# Designing a minibinder for a YceD family protein

The target is a YceD family protein from uncultured Subdoligranulum sp.

Target sequence: MQFDLRSFLENARVPYQAHFLADLSQADFGSFALSAPAECDFSATPTAEGAALLLCVKAQIEAECARCLEPIHRQYDFQREYLVRMRDVEDPDFELPCQEKGCLDLNELVFQELVFEVPAVLLCSADCQGLCPICGKKKVAGCTCHSADDAAPVDARLSILKQLLS

Starting binder: SGFLKILREAYKETSDKVVKQFVLFLMRVVMMARREGKREEALYIIRVTLEELRREYARNPGSERLRRKIEIGEEILRLLEAQ

Backbone model:
Amino acid sequence: MQFDLRSFLENARVPYQAHFLADLSQADFGSFALSAPAECDFSATPTAEGAALLLCVKAQIEAECARCLEPIHRQYDFQREYLVRMRDVEDPDFELPCQEKGCLDLNELVFQELVFEVPAVLLCSADCQGLCPICGKKKVAGCTCHSADDAAPVDARLSILKQLLS
Amino acid sequence: SGFLKILREAYKETSDKVVKQFVLFLMRVVMMARREGKREEALYIIRVTLEELRREYARNPGSERLRRKIEIGEEILRLLEAQ
Repeated sequence: MQFDLRSFLENARVPYQAHFLADLSQADFGSFALSAPAECDFSATPTAEGAALLLCVKAQIEAECARCLEPIHRQYDFQREYLVRMRDVEDPDFELPCQEKGCLDLNELVFQELVFEVPAVLLCSADCQGLCPICGKKKVAGCTCHSADDAAPVDARLSILKQLLS
Repeated sequence: SGFLKILREAYKETSDKVVKQFVLFLMRVVMMARREGKREEALYIIRVTLEELRREYARNPGSERLRRKIEIGEEILRLLEAQ
């Protein structure tokens, strides 16, 4: 799905609106996958200094709990607002995925926003204790086995990084 | 020389899923810096990550996977430090 952002900024006097399905079934998000195309709404409204863009995304994701490996099915329903000017389209650090001609790739934008919105570490519940490394049971329900690994303090950012780097 | 452009290109160019996942991680860190104003936190995270990757690489210096992660991470770090 392509949107000519440059032409809109130069010429448009009325809002643009589109509903579309972002087929991201071939995208590799790493820790999760989409179970269906993302349902998206995109709008652009001219402003005095440029345009106001609004992206709404509804996505059904499938993942495994990072601690107990149980399946997770979640819906993410979120929106993003962007205030853009012509000079932003020409900026090499512009965060939106524009081609040289100033066409915004809406499927790439949806991909990028899902990468940011969906947590890198997903748990079946906020207090999931995972599996006992000795008996294989969930630690809450059926295991009082000793384990030193749960008590080892580490910088939380380093722990997350090691999980992502493996 | 935009961070996100470099990362999107690196994501498309590699077929190694581990390198892809590292690129996605860097995208999250860069977006945290830009959207939430957390530049110093992003710099810290990338520096710590590179230190760990370099230690792993010293233990396995033939790893193309580790070499590529370090290469991408160093480029993003240089760009973030320049801002």

All structures and outcomes here are computed from models of the interface, not measured.

## Design 1: Y11F, Q21V, F25R, M31K

With the starting binder as parent, what do Y11F, Q21V, F25R and M31K do?

Result: They are predicted to destabilize the complex severely, leaving no reliable pose. Phe11 lacks the hydroxyl available to bond with the target's Asp28 backbone. Charges also replace Phe25, which lay against target Leu161, and Met31, which met target Gln112 and Phe116. Any of these could contribute.

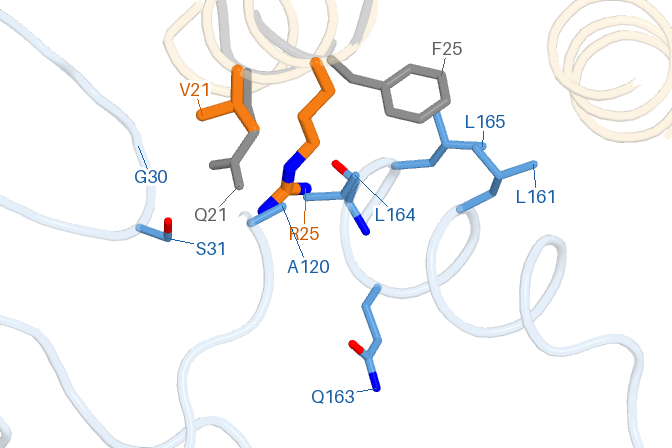
F25R and Q21V near target Gly30, Leu161 and Leu164, with old side chains gray, new ones orange and target residues blue. The close-ups each come from a single predicted structure, whose polar contacts are dashed; the text goes by what most predictions agree on, which may be fewer bonds.

## Design 2: L24Y, R28K

How do L24Y and R28K, both in helix 2, fare?

Result: A much weaker binder is expected, and its placement is uncertain. The parent's Leu24 nestles against target Phe29, Phe111 and Val115, a greasy patch that may accommodate a tyrosine hydroxyl poorly. The effect of R28K cannot be separated here.

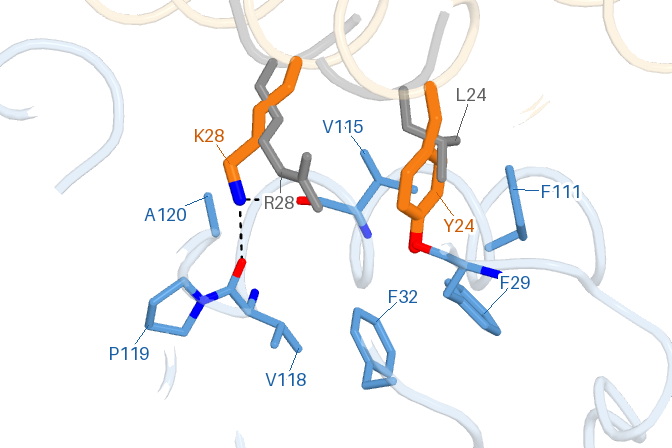
L24Y and R28K beside target Phe29, Phe111 and Val115.

## Design 3: G2Y, L24R, R28V, K69G

What follows from G2Y, L24R, R28V and K69G?

Result: The prediction is strong destabilization, with no dependable binding arrangement. Binder Arg24 would bring charge to the hydrophobic patch, and valine cannot reproduce Arg28's side-chain hydrogen bond to the target's Val115 backbone. The binder's Gly2 and Lys69 had little or no contact to lose.

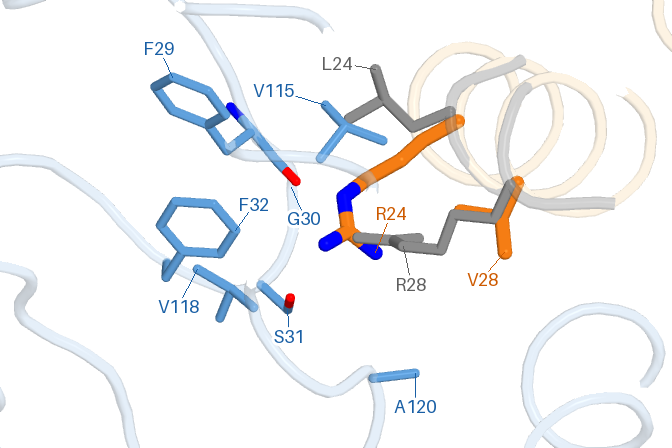
L24R and R28V near target Phe29, Val115 and Ala120.

## Design 4: R28Q, I45F

What about R28Q together with I45F in helix 3?

Result: This design is expected to be a weaker binder. Gln28 hydrogen-bonds to the backbone of target Val115 and Val118 but gives up Ala120. Binder Ile45 rested on target Leu161, whereas Phe45 only grazes target Leu158. Lost packing may outweigh the added bond.

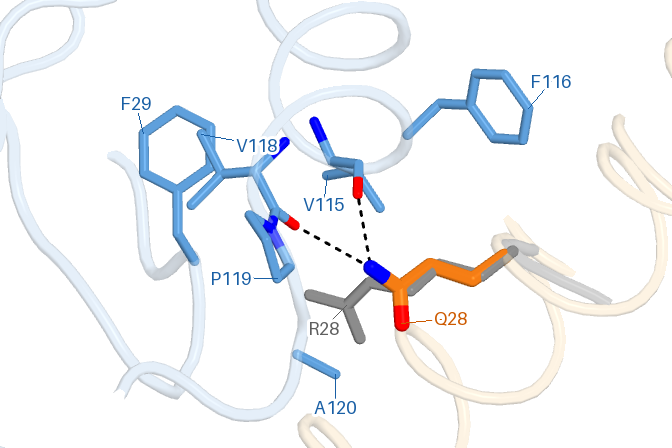
R28Q with target Val115, Val118 and Ala120.

## Design 5: F3L, L4N, Y11Q, R28K

What happens when helix 1 takes F3L, L4N and Y11Q, alongside R28K?

Result: These replacements are predicted to stabilize the complex, and this design becomes the parent. Lys28 bonds to the backbone of target Val115 and Val118 while staying against Ala120, plausibly because it pairs a donor tip with a long hydrocarbon stem.

Gln11 keeps the bond to the target's Asp28 backbone without tyrosine's packing, Leu3 and Asn4 make little contact, and binder Arg8 gains a salt bridge to target Glu108. No single replacement can take the credit.

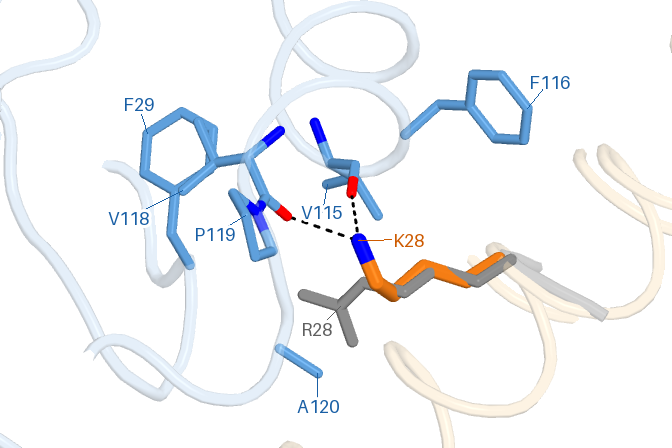
R28K among target Val115, Val118 and Ala120.

## Design 6: S1G, N4L, A10M, M31K

How does the new parent respond to S1G, N4L, A10M and M31K?

Result: Weaker binding is expected. Lys31 forms a salt bridge with target Glu113 but loses methionine's contact with Gln112, and Gly1 lacks the backbone bond to target Phe94. Binder Leu4 and Met10 offer little contact in return.

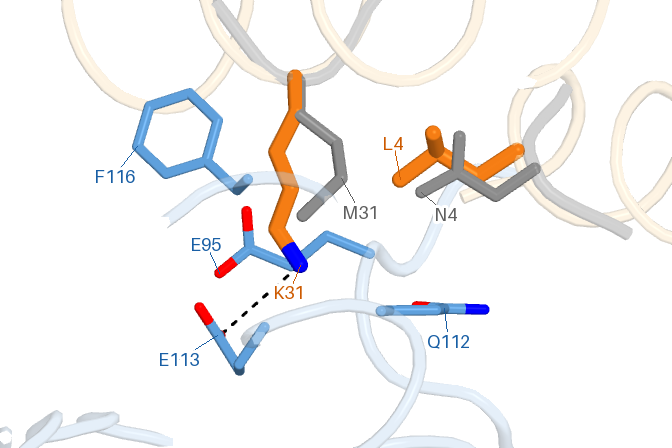
M31K and N4L near target Glu95, Gln112, Glu113 and Phe116.

## Design 7: Q11M, R35V

Which way do Q11M and R35V move the design?

Result: They are predicted to destabilize the complex greatly, and no trustworthy pose emerges. Methionine cannot donate Gln11's hydrogen bond to target Asp28, nor can valine form Arg35's salt bridge with target Glu113. Either loss may matter.

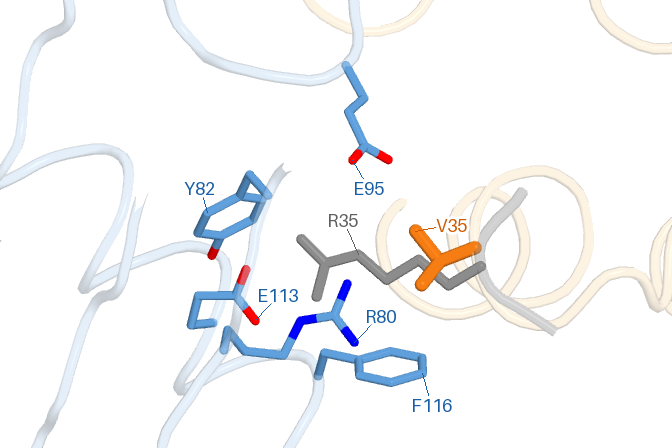
R35V near target Arg80, Glu113 and Phe116.

## Design 8: N4L, R8E

What if N4L accompanies the charge reversal R8E?

Result: The pair is expected to make a weaker binder. Arg8's salt bridge with target Glu108 gives way to neighboring negative charges, a likely cost despite Glu8's hydrogen bond to target Gln112. Binder Leu4 only brushes the surface.

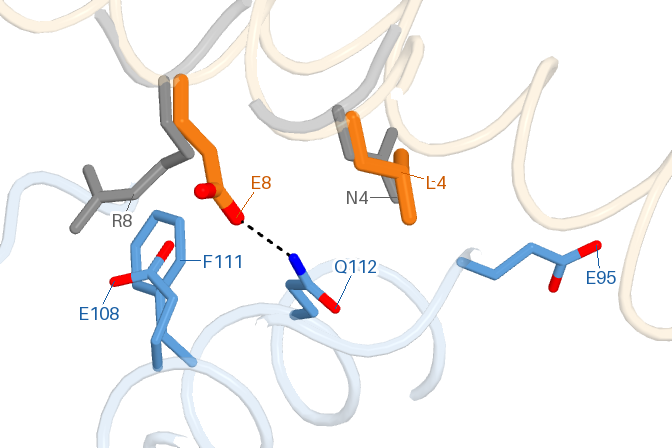
R8E and N4L beside target Glu95, Glu108 and Gln112.

## Design 9: Q11F, M27I, M31K, R34K

Where do Q11F, M27I, M31K and R34K lead?

Result: A far weaker binder is expected, with no settled placement. Phenylalanine cannot supply Gln11's bond to target Asp28. The other replacements alter residues that met target Gln112, Phe116 and Asp93, so the cause remains open.

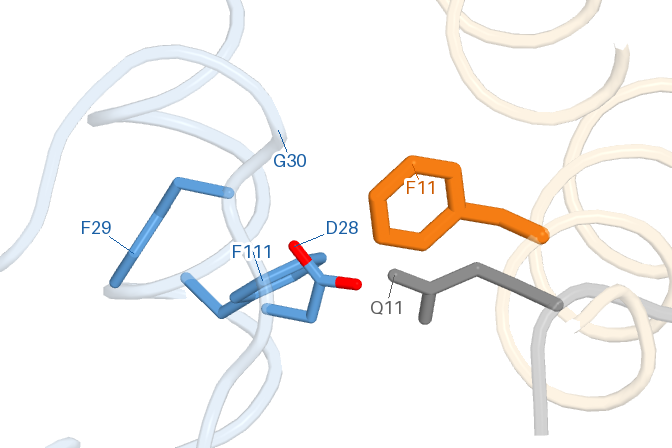
Q11F near target Asp28, Phe29 and Phe111.

## Design 10: Q11F, L24F, R34K, R65E

And if Q11F and R34K come with L24F and R65E instead?

Result: This set is predicted to destabilize the complex sharply. Phe11 lies against target Asp28 and Phe111 without a hydrogen bond, while Phe24 meets target Phe29 and Gly30, leaving Phe111 and Val115. Lys34 loses arginine's bond to target Asp93, and binder position 65 stays outside the interface.

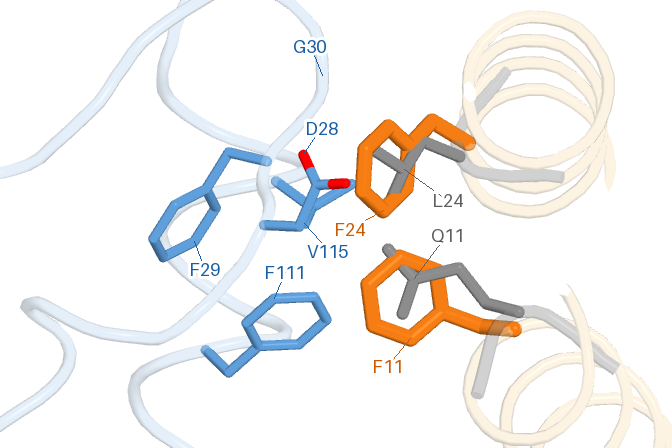
L24F and Q11F with target Asp28, Phe29, Gly30 and Phe111.

## Design 11: S1E, R34K

What does R34K do when paired with S1E?

Result: Predicted stability is essentially unchanged, so the parent stays. Lys34 trades the bond to target Asp93 for a salt bridge with Glu95. The binder's N-terminus shifts its backbone bonding from target Phe94 to Pro92, Asp93 and Glu95. These exchanges appear to balance.

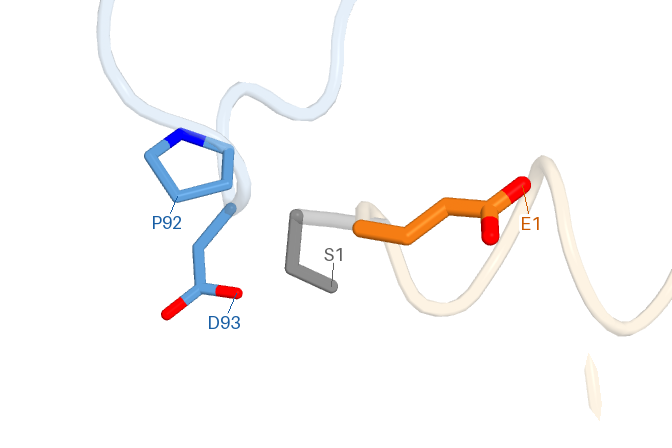
S1E beside target Pro92 and Asp93.

## Design 12: K20E, K28Y, R35N, Q83H

How do K20E, K28Y, R35N and Q83H compare with the parent?

Result: Much weaker binding is expected, and the model cannot place the binder reliably. Tyrosine may fit poorly where Lys28 reached the target backbone, and neutral Asn35 cannot form a salt bridge with target Glu113. Binder Lys20 and Gln83 had only glancing contacts.

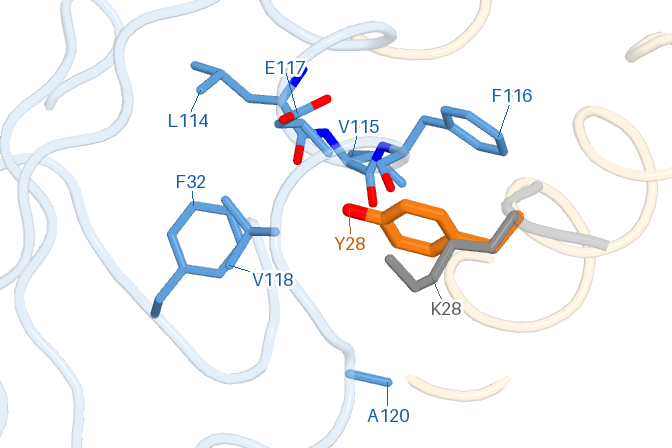
K28Y near target Val115, Val118 and Ala120.

## Design 13: S1K, R8Y, M31H, E36V

What should we expect of S1K, R8Y, M31H and E36V?

Result: Together they are predicted to destabilize the complex substantially. Tyr8 loses arginine's salt bridge to target Glu108 and its contact with Phe111. His31 keeps target Phe116 but not Gln112, while binder Lys1 and Val36 make no lasting contact. New salt bridges from binder Lys12 and Arg35 apparently do not compensate.

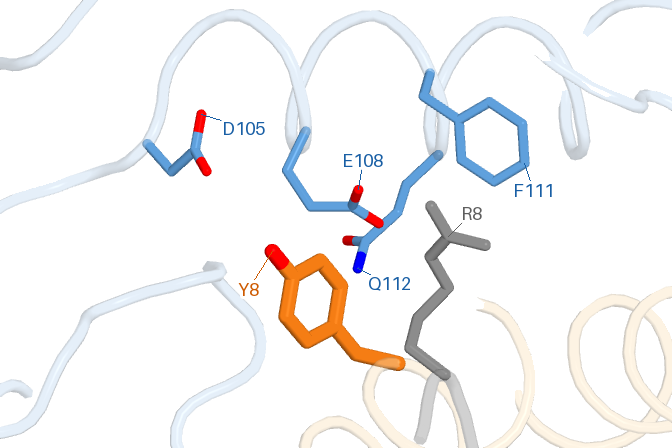
R8Y beside target Glu108, Phe111 and Gln112.

## Design 14: N4L, R34K

What happens when N4L and R34K are combined?

Result: A stronger binder is expected, and it becomes the parent. Leu4 now sits against target Glu95 and Gln112, and Lys34 leaves target Asp93 to lie against Glu95. Binder Met27, Met31 and Glu36 gain packing with target Phe111, Glu113 and Phe116, respectively. A closer overall fit may explain the gain, though neither replacement is tested alone.

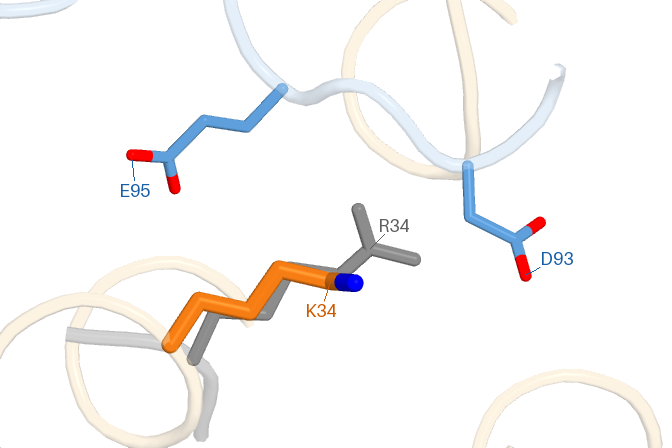
R34K with target Asp93 and Glu95.

## Design 15: S1L, K20T, L24V, Q83N

How does this parent take S1L, K20T, L24V and Q83N?

Result: The complex is predicted to be far less stable. Val24 retains target Phe29 and Val115 but seems too short to reach Phe111. Asn83, also shorter than its predecessor, loses the hydrogen bond to target Asp93. Thr20 gains contact with target Asp28, apparently too little to compensate.

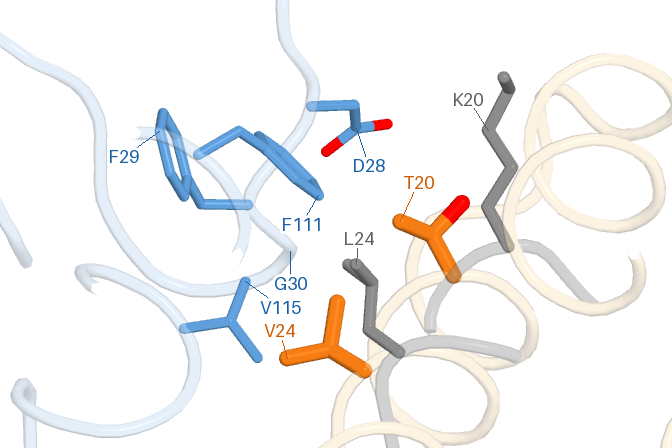
L24V and K20T near target Asp28, Phe29, Phe111 and Val115.

## Design 16: Q11E, L24V, M32A, K34L

What about L24V with Q11E, M32A and K34L?

Result: This is expected to be a much weaker binder. Glu11 replaces a hydrogen bond with negative charge near target Asp28, and Val24 again misses target Phe111. Leu34 scarcely reaches target Glu95, although Ala32 picks up target Leu164. Repulsion and looser packing probably both contribute.

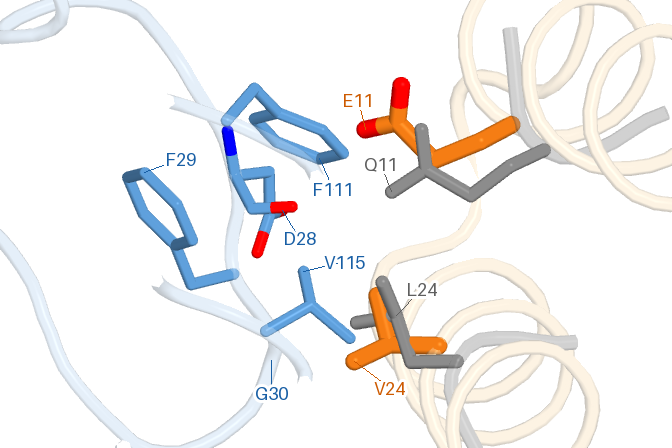
L24V and Q11E beside target Asp28, Phe29 and Phe111.

## Design 17: L24F, M31K

What is the effect of L24F with M31K?

Result: Predicted binding is about the same, and the parent is kept. This time Phe24 preserves leucine's contacts with target Phe29, Phe111 and Val115. Lys31 holds only target Phe116, and binder Lys28 loses its backbone bonds. A salt bridge from binder Lys20 to target Asp28, and Leu4's contact with target Phe116, may offset those losses.

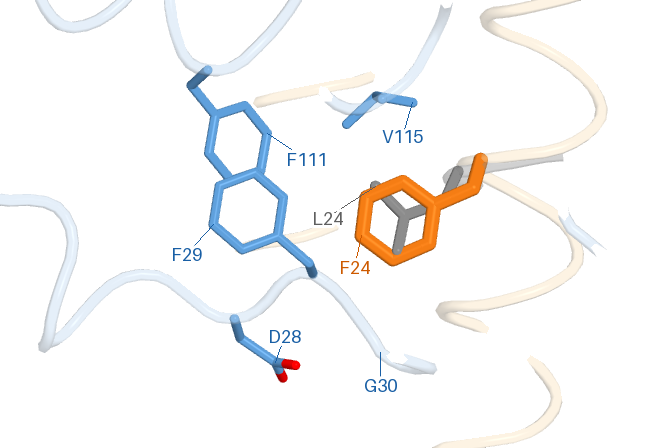
L24F among target Phe29, Phe111 and Val115.

## The resulting binder: F3L, Y11Q, R28K, R34K

Design 14 is the best overall and is expected to be a far stronger binder than the start. It carries F3L, Y11Q, R28K and R34K, with its original Leu4 restored.

Final sequence: SGLLKILREAQKETSDKVVKQFVLFLMKVVMMAKREGKREEALYIIRVTLEELRREYARNPGSERLRRKIEIGEEILRLLEAQ

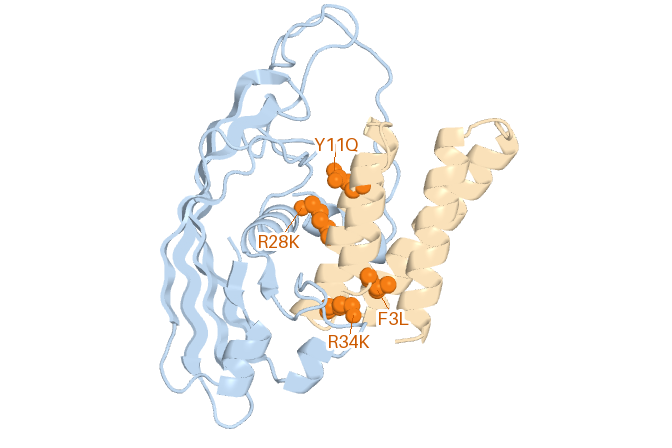
The whole final complex, with the target pale blue, the binder pale orange and side chains that differ from the start as orange spheres.

So what does this target want? The predictions favor a hydrophobic side chain at binder position 24 that spans target Phe29, Phe111 and Val115. Leucine does so, and phenylalanine can in some settings. They also favor hydrogen-bond donors facing the target backbone: glutamine at 11 for Asp28, and lysine at 28 for Val115 and Val118.

Around these, the favored binder pairs Arg8 and Arg35 with target Glu108 and Glu113, and rests Leu4 and Lys34 against target Glu95. Its Phe25 covers target Leu161, and its Met31 covers target Gln112, Glu113 and Phe116, though lysine at 31 is tolerated alongside L24F.

Because the replacements come in groups, each preference is an inference. With that caution, the predictions argue against acidic residues at binder positions 8 and 11, short or polar side chains at 24, valine or tyrosine at 28, and removing the positive charge at 35.